The target is a CooT family nickel-binding protein from Thermoprotei.

Target sequence: MCELTVKLSNGKEVLVTEDVLGTVYKYMRFSLTLEELTRELGLESWEEAYDFVKRFPAWIAWTPPSFFKYIKEKLCVEKKSTK

Starting nanobody (VHH), numbered sequentially: QVQLVESGGGLVQAGGSLRLSCAVSGRASSFSPRGWFRQAPGKEREFVATIYTNDGSTLYADSVKGRFTISRDTAKNMVFLQMNSLKIEDTALYYCAVGHLIRDPDGTLRLRPAYWGQGTQVTVSS

In silico complex, binder last:
């Protein structure tokens, strides 16, 4: 599995998958409340979800979904150090 | 609107096999990470297996590795748990769940459920 993550201040890491991206896009487009985001990410409090949103890379949030898989593949290849 | 419906539980002799099914609908269907948890009487709910998106990666609890296999049918929006070589200690209420993966500060990767099913009972007898 590719290991692209968002690390929270409390040490938890949320694995960034296509589904997490979809959830974040709904939140940023006001289709989810912060409370709903908290539940869907499996976080324990709204404070954790807010921490996640602040730390979620802005460049990913502005990247068209069609480009994200290529960027993720590049980051994952570098992290794995193998083919 | 959010629905996870388990089926396939029942009574089976030790050493036997059973296949659990979970139909995913509503809000739950927007989650690719899916898994199974179980709760034996008097114990806390424990993780059994997860299958999560992109490359179909799986994680299993050590107690079920080699005996249980999680799989999915994305066209029918279903997830399955094939349970082989069942032991009496596998007796539990089995829950289907969907959610996302979080790595805890200790480094452990865990499925964190957002939604749960009602559960299906599996009873293993000698």
């Amino acid at each position: 599995m590719c290991e692209l993550t968002v690390k929270l201040s409390n040490g938890k890491e949320v694995l960034v998958t296509e589904d997490v991206l979809g959830t974040v896009y709904k939140y940023m487009r006001f289709s989810l409340t912060l409370e709903e985001l908290t539940r869907e990410l499996g976080l324990e409090s709204w404070e954790e979800a807010y921490d996640f949103v602040k730390r979620f890379p802005a460049w990913i949030a502005w990247t068209p979904p069609s480009f994200f898989k290529y960027i993720k593949e590049k980051l994952c290849v570098e992290k794995k150090s193998t083919k | 609107q959010v629905q996870l419906v388990e089926s396939g539980g029942g009574l089976v002799q030790a050493g036997g096999s059973l296949r659990l099914s979970c139909a995913v609908s509503g809000r739950a269907s927007s989650f690719s990470p899916r898994g199974w948890f179980r709760q034996a009487p008097g114990k806390e709910r424990e993780f059994v297996a997860t299958i999560y998106t992109n490359d179909g990666s799986t994680l299993y609890a050590d107690s079920v590795k080699g005996r249980f296999t999680i799989s999915r049918d994305t066209a029918k929006n279903m997830v399955f748990l094939q349970m082989n070589s069942l032991k009496i200690e596998d007796t539990a209420l089995y829950y289907c769940a969907v959610g996302h993966l979080i790595r805890d500060p200790d480094g452990t990767l865990r499925l964190r459920p957002a939604y749960w099913g009602q559960g299906t009972q599996v009873t293993v007898s000698s």

All structures and effects on binding described here are computed, not measured.

Trial 1 mutates binder Tyr52 to Phe and Leu109 to Phe, and predicted affinity falls sharply. Tyr52, in CDR2, has no steady target contact, whereas Leu109, in CDR3, rests against target Leu15. A rigid ring may fit poorly there, but the variant cannot be placed reliably, so the cause is unresolved.

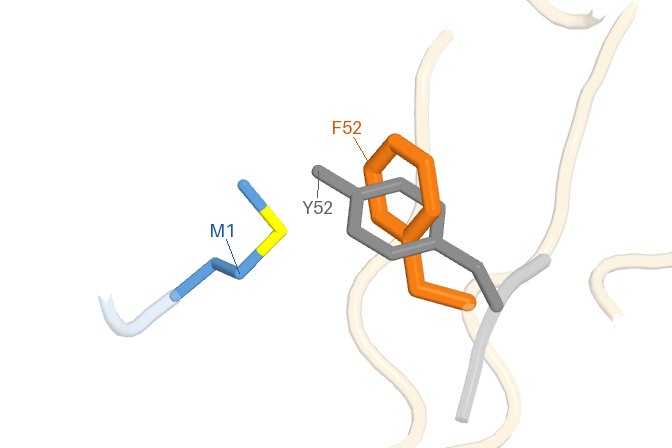
Binder Tyr52 to Phe, overlaid on the earlier pose near target Met1, with the old side chain gray, the new one orange and the target blue. These views use one predicted model apiece and draw its polar contacts as dashes; the text goes by what most predictions agree on, which may be fewer bonds.

Trial 2, Ser57 to Asp with Tyr115 to Trp, is inferior by the score to the incumbent, still the starting nanobody. Binder Ser57 makes no lasting contact, while Tyr115 hydrogen-bonds to target Arg39. Trp is bulkier and lacks the hydroxyl, either of which could matter, but the new pose is uncertain.

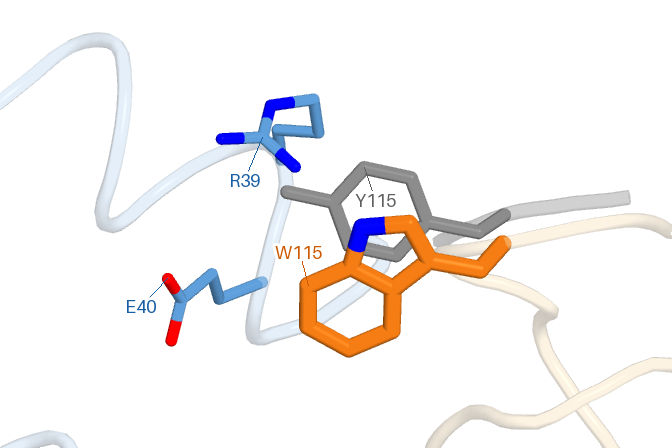
Binder Tyr115 to Trp, with target Arg39 and Glu40.

In trial 3, Asp55 to Thr, Leu101 to Thr and Tyr115 to Gly are expected to reduce affinity greatly. Binder Asp55 only grazes target Met1, but Leu101 meets target Leu15 through both packing and a backbone hydrogen bond. Smaller residues at binder positions 101 and 115 probably sacrifice contact, and no dependable pose emerges.

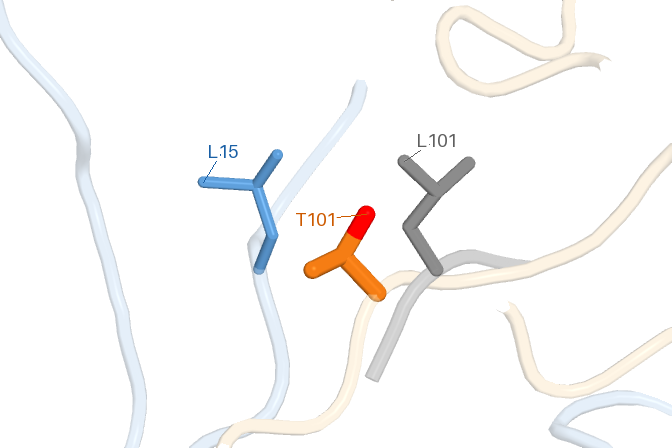
Binder Leu101 to Thr, with target Leu15.

Trial 4 pairs Ser57 to Asp with Ala114 to Ile and is far less likely to bind, by the model. Binder Ala114 lies against Glu40 in a target helix, where a branched side chain may lack room. The complex is too uncertain to confirm this.

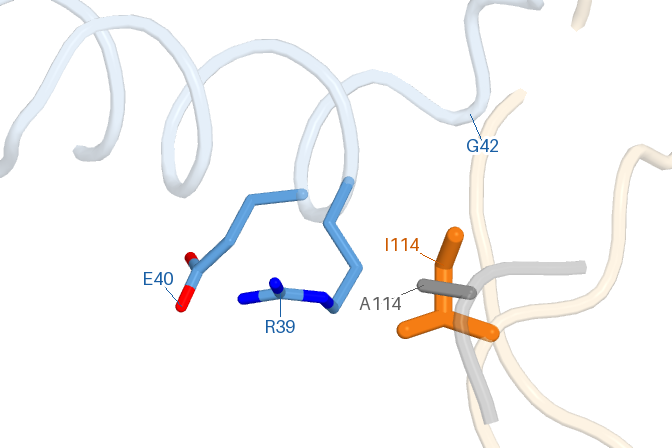
Binder Ala114 to Ile, with target Arg39, Glu40 and Gly42.

Ser32 to Asp and Ala114 to Gly, in trial 5, are expected to hurt considerably. The backbone of binder Ser32, in CDR1, hydrogen-bonds to target Asp19, so an added carboxylate could be repelled. Gly also removes the methyl group that meets target Glu40. The variant finds no convincing placement.

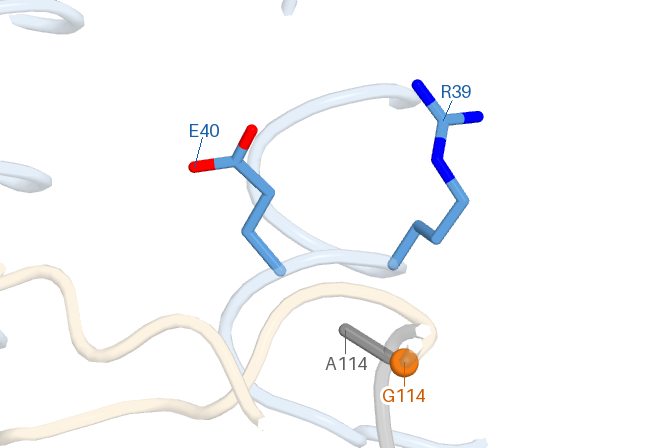
Binder Ala114 to Gly, overlaid near target Arg39 and Glu40.

Trial 6 combines Pro105 to Arg, Arg112 to Gly and Tyr115 to Asn, and is markedly inferior by the score. Binder Pro105 sits against target Gly11 and Lys12, where Arg would face a like charge. Gly cannot keep the salt bridge from binder Arg112 to target Glu44. Either may contribute to the poorly defined pose.

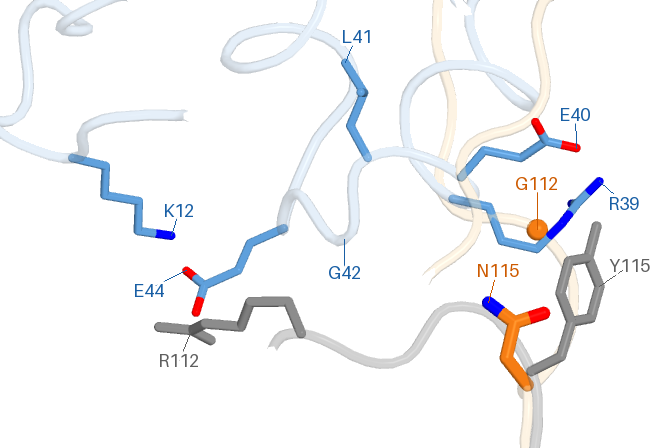
Binder Arg112 to Gly and Tyr115 to Asn, overlaid near target Lys12, Arg39 and Glu44.

With Tyr52 to Asn, Asp55 to Ser and Ile102 to Asp in trial 7, predicted affinity falls. The two CDR2 positions contribute little contact, but binder Ile102 nestles among target Lys12, Val14 and Leu43. Burying a carboxylate in this largely nonpolar patch is probably costly, though the variant's contacts are unresolved.

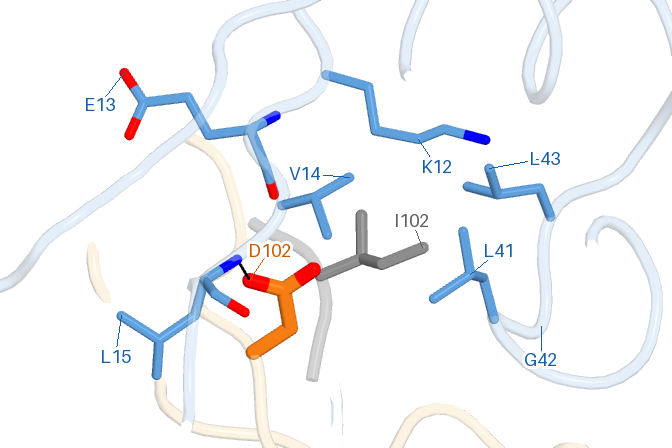
Binder Ile102 to Asp, with target Lys12, Val14 and Leu43.

Trial 8, Ser32 to Glu with Arg103 to Phe, is expected to reduce affinity. Binder Arg103 forms salt bridges with target Glu3 and Glu13 and pairs with the latter's backbone. Phe cannot supply that charge, and binder Glu32 would bring an acid near target Asp19. No reliable pose results.

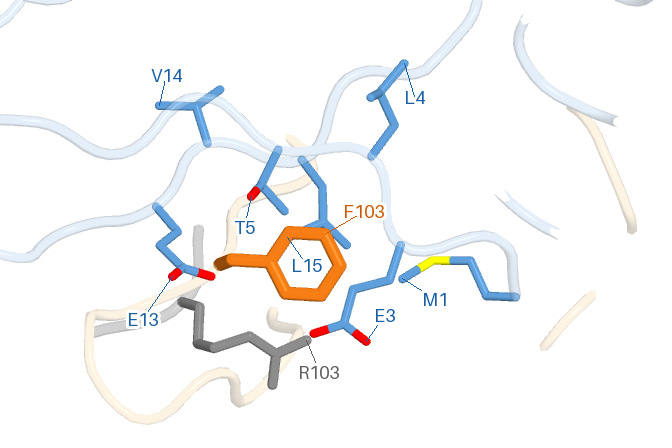
Binder Arg103 to Phe, overlaid near target Glu3 and Glu13.

Tyr52 to Met and Arg112 to Leu leave the nanobody of trial 9 less likely to bind, by the model. Leu would relieve repulsion between binder Arg112 and target Lys12 but forfeit the salt bridge to target Glu44. This may be a poor exchange, although the new geometry is uncertain.

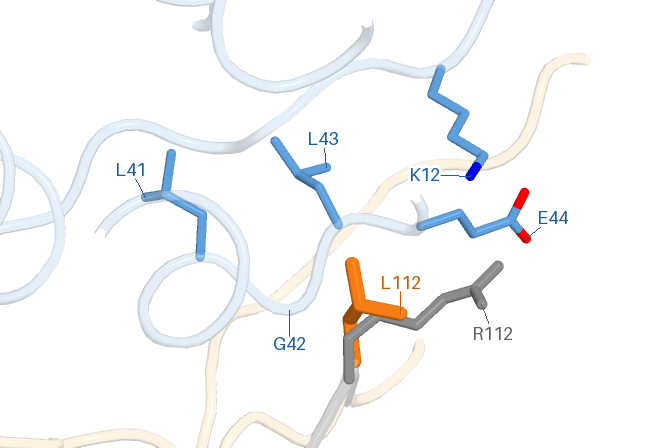
Binder Arg112 to Leu, with target Lys12, Gly42 and Glu44.

Trial 10 mutates Ser32 to Thr and Leu101 to Phe, and predicted affinity rises. Binder Thr32 keeps the backbone hydrogen bond to target Asp19 and adds a side-chain one. Binder Phe101 preserves both backbone pairing and packing with target Leu15, perhaps offering it a broader nonpolar face. Elsewhere, binder Tyr115 gains packing against target Glu40. Neither mutation can be credited alone, and both enter the incumbent.

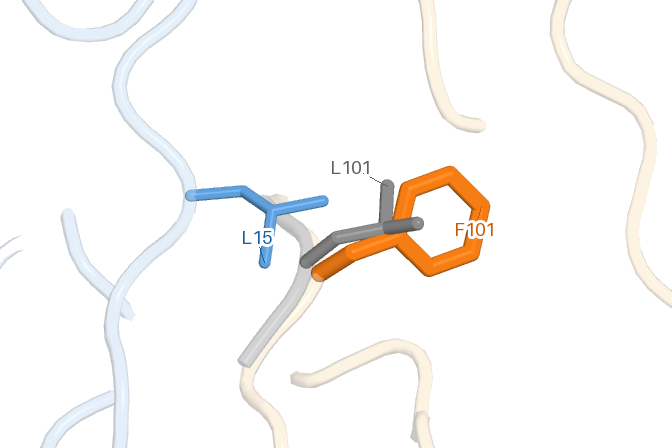
Binder Leu101 to Phe, with target Leu15.

In trial 11, Arg27 to Tyr, Ile102 to Asp and Tyr115 to His are expected to hurt severely. The incumbent holds target Glu40 through a salt bridge from binder Arg27 and a hydrogen bond from Tyr115. The mutations alter both partners and again put a charge at nonpolar binder position 102, plausibly explaining the lack of a settled pose.

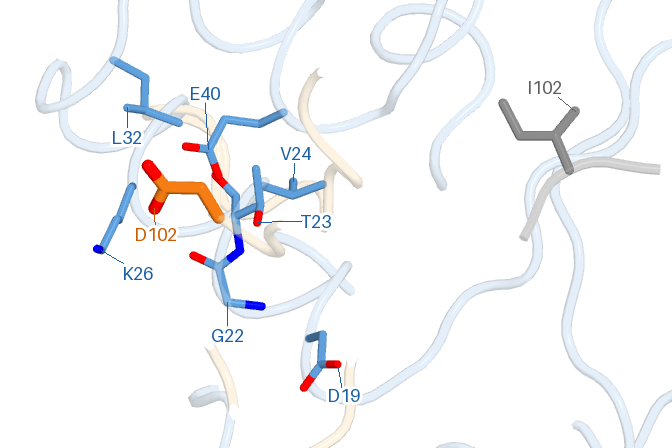
Binder Ile102 to Asp, overlaid on the earlier pose, with target Asp19, Thr23, Lys26 and Glu40.

Trial 12, Ser30 to Asp with Pro33 to Tyr, is superior by the score. Both original residues only brush target Asp19 in the incumbent. Binder Asp30 now forms a salt bridge with target Lys26, a possible source of the gain, while Tyr33 makes no steady contact. Hydrogen bonds also shift: binder Thr32 moves from target Asp19 to Thr17, and binder His100 from the backbone of target Glu40 to Thr23. Both mutations are carried forward.

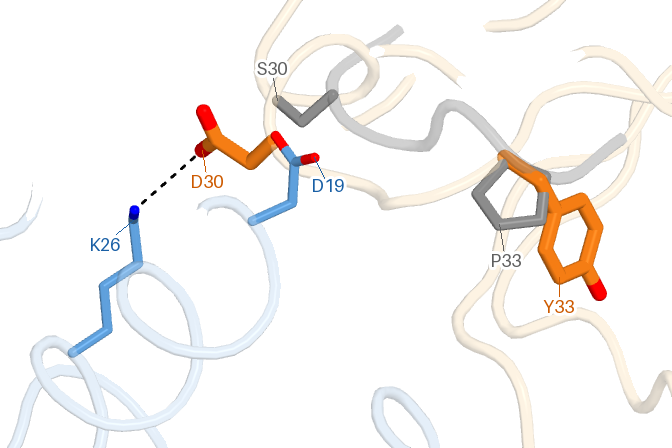
Binder Ser30 to Asp and Pro33 to Tyr, with target Asp19 and Lys26.

Trial 13 introduces Ser29 to Thr, Phe31 to Ser and Arg112 to Tyr, and predicted affinity falls steeply. Binder Ser29 has little contact, but Phe31 leans on target Glu40. Binder Arg112 now lies along target Gly42 and Glu44 and hydrogen-bonds to the Leu43 backbone. Losing the ring and the long, flexible donor may loosen both sites; the variant has no trustworthy pose.

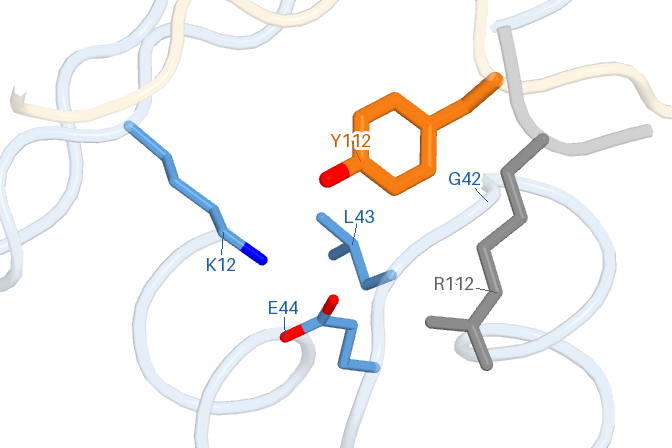
Binder Arg112 to Tyr, with target Gly42, Leu43 and Glu44.

Phe31 to Lys, Pro105 to Tyr and Tyr115 to Asp make trial 14 far inferior by the score. Both binder rings that contact target Glu40 disappear, and the new Asp would set a like charge beside that residue. Without a well-defined complex, the separate effects remain unknown.

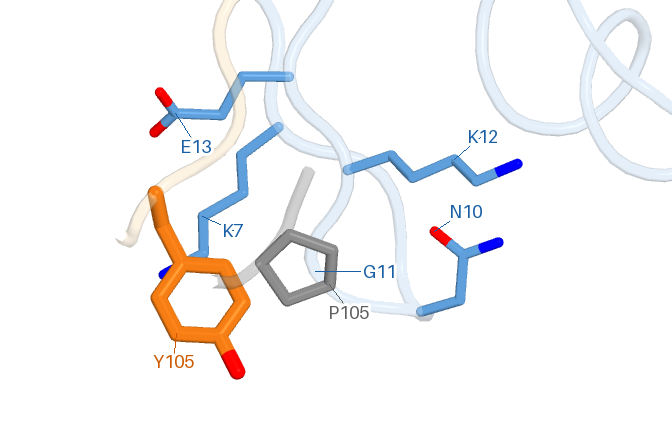
Binder Pro105 to Tyr, overlaid near target Asn10, Gly11 and Lys12.

Trial 15, His100 to Lys with Pro105 to Tyr, is much less likely to bind, by the model. Binder His100 fits against target Asp19, Val20 and Leu41 while hydrogen-bonding to Thr23. A flexible cation may be unable to replace this compact polar ring, despite the nearby acid. The variant's placement is unclear.

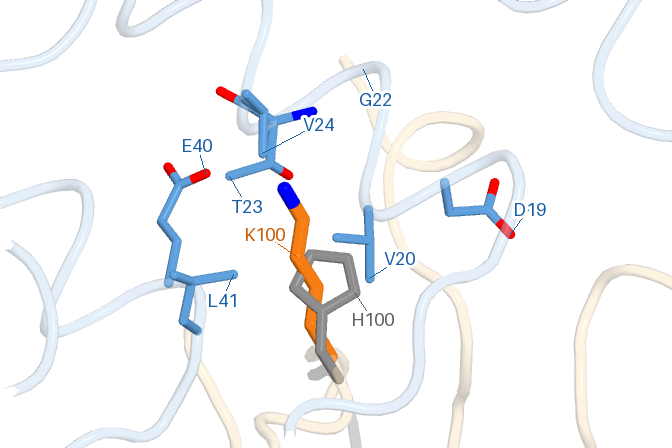
Binder His100 to Lys, overlaid near target Asp19, Val20, Thr23 and Leu41.

In trial 16, Phe31 to Leu, Thr53 to Ile and Ala114 to Pro are expected to reduce affinity substantially. Binder Phe31 and Ala114 both touch target Glu40, whereas binder Thr53 merely skims target Asp19. The Ala114 backbone also hydrogen-bonds to target Arg39, and Pro, constrained and lacking an amide hydrogen, could disrupt this. No credible pose is available to test the idea.

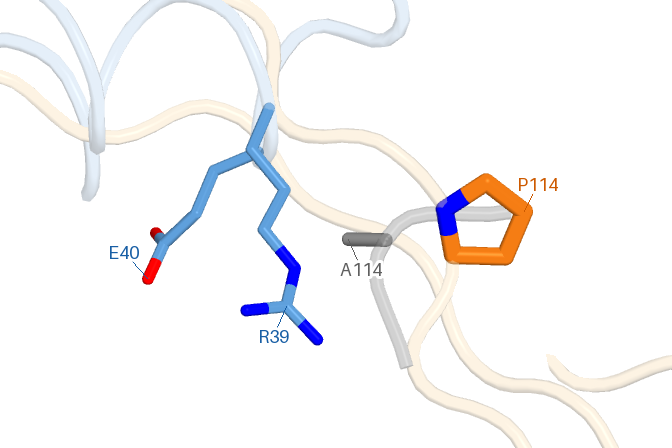
Binder Ala114 to Pro, overlaid near target Arg39 and Glu40.

Trial 17 combines Arg27 to Leu, Thr32 to Ser and Pro105 to Val, and is expected to enhance affinity. Binder Leu27 has no steady contact, giving up the salt bridge to target Glu40 but also a like-charge encounter with target Lys26. Binder Ser32 still hydrogen-bonds to target Thr17, and binder Val105 retains the packing on target Gly11 and Lys12. Binder Ser29 now touches target Gly22 and hydrogen-bonds to Lys26, while binder Asp30 loses its salt bridge and approaches the like charge of target Asp19. These mixed changes do not clearly explain the gain. All three mutations join the incumbent.

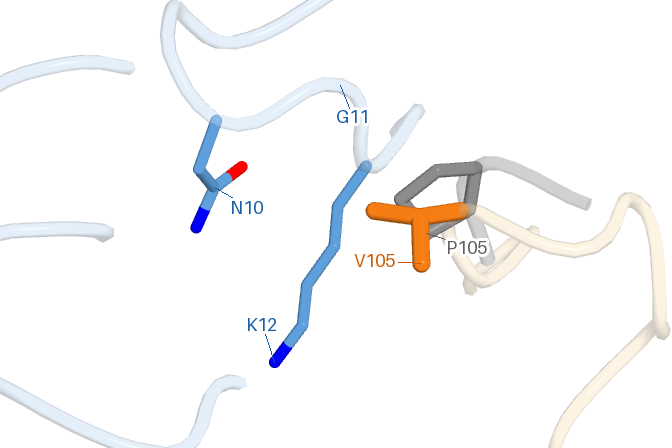
Binder Pro105 to Val, with target Asn10, Gly11 and Lys12.

Ser29 to Arg and Val105 to Tyr, in trial 18, are expected to hurt. Binder Arg29 loses the contacts with target Gly22 and Lys26 and scarcely reaches Asp19. Binder Tyr105 keeps target Gly11 but loses Lys12, and binder Arg103 stops packing against target Glu13. The larger side chains appear to fit less closely.

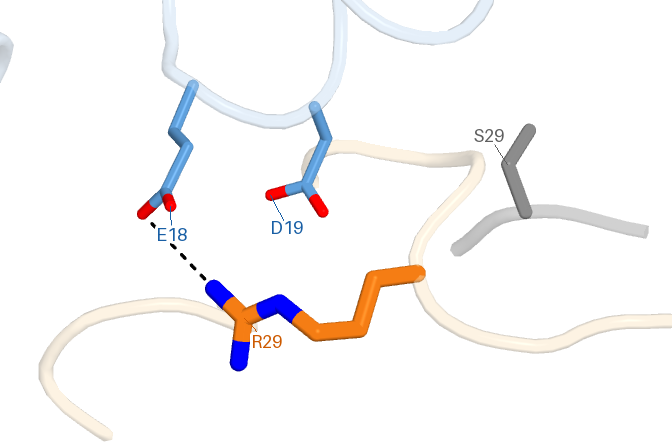
Binder Ser29 to Arg, with the old binder overlaid on the new pose near target Glu18 and Asp19.

Trial 19 mutates His100 to Arg and Thr108 to Tyr, and predicted affinity falls sharply. Binder Thr108 has no persistent contact, and the variant cannot be positioned with confidence. As in trial 15, a long cation may suit the site at target Val20 and Leu41 poorly, though neither trial isolates that change.

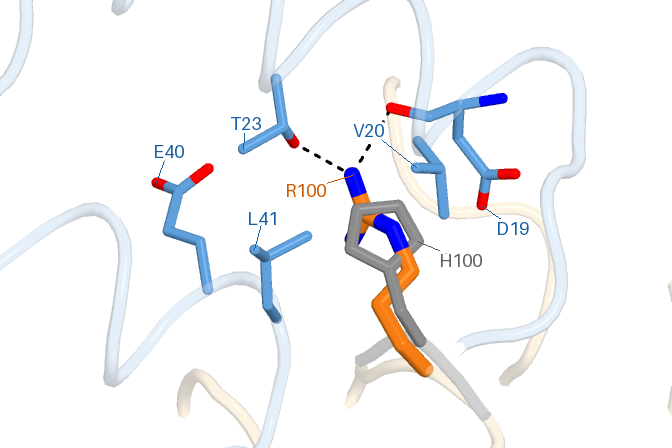
Binder His100 to Arg, with target Asp19, Val20, Thr23 and Leu41.

The best design is that of trial 17, which is far superior to the start by the score and has a moderately confident predicted interface. It carries Arg27 to Leu, Ser30 to Asp, Pro33 to Tyr, Leu101 to Phe and Pro105 to Val, with position 32 restored to Ser.

Final sequence: QVQLVESGGGLVQAGGSLRLSCAVSGLASDFSYRGWFRQAPGKEREFVATIYTNDGSTLYADSVKGRFTISRDTAKNMVFLQMNSLKIEDTALYYCAVGHFIRDVDGTLRLRPAYWGQGTQVTVSS

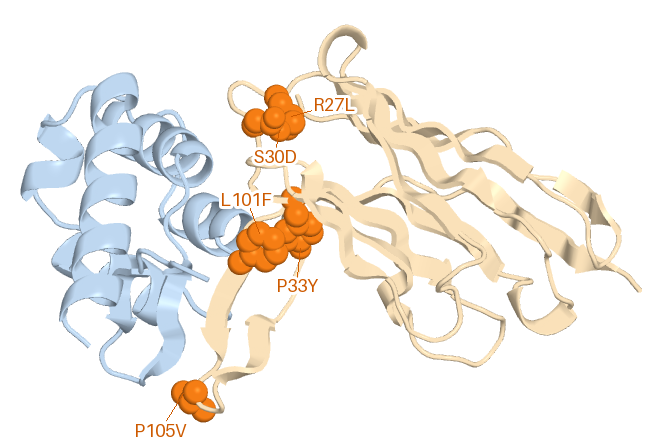
The final complex, with the target pale blue, the binder pale orange and side chains that differ from the start as orange spheres.

The predictions favor a binder whose CDR3 pairs its backbone with the target strand at Glu13 and Leu15. Along this loop, they favor compact, polar His100 against target Val20, Thr23 and Leu41; nonpolar Phe101 and Leu109 on target Leu15; aliphatic Ile102 against target Val14 and Leu43; and cationic Arg103 for target Glu3 and Glu13. A modest nonpolar residue at binder position 105 suits target Gly11 and Lys12, and the long binder Arg112 spans target Gly42 and Glu44. Binder rings Phe31 and Tyr115, with small Ala114, surround target Glu40, while small hydroxyl residues at binder positions 29 and 32 engage target Lys26 and Thr17.

Because every trial combines mutations, these preferences are inferences. The predictions argue against acids at binder positions 32, 102 and 115, long cations at 100, and bulky residues at 105, and against replacing Phe31, Arg103, Arg112, Ala114 or Tyr115.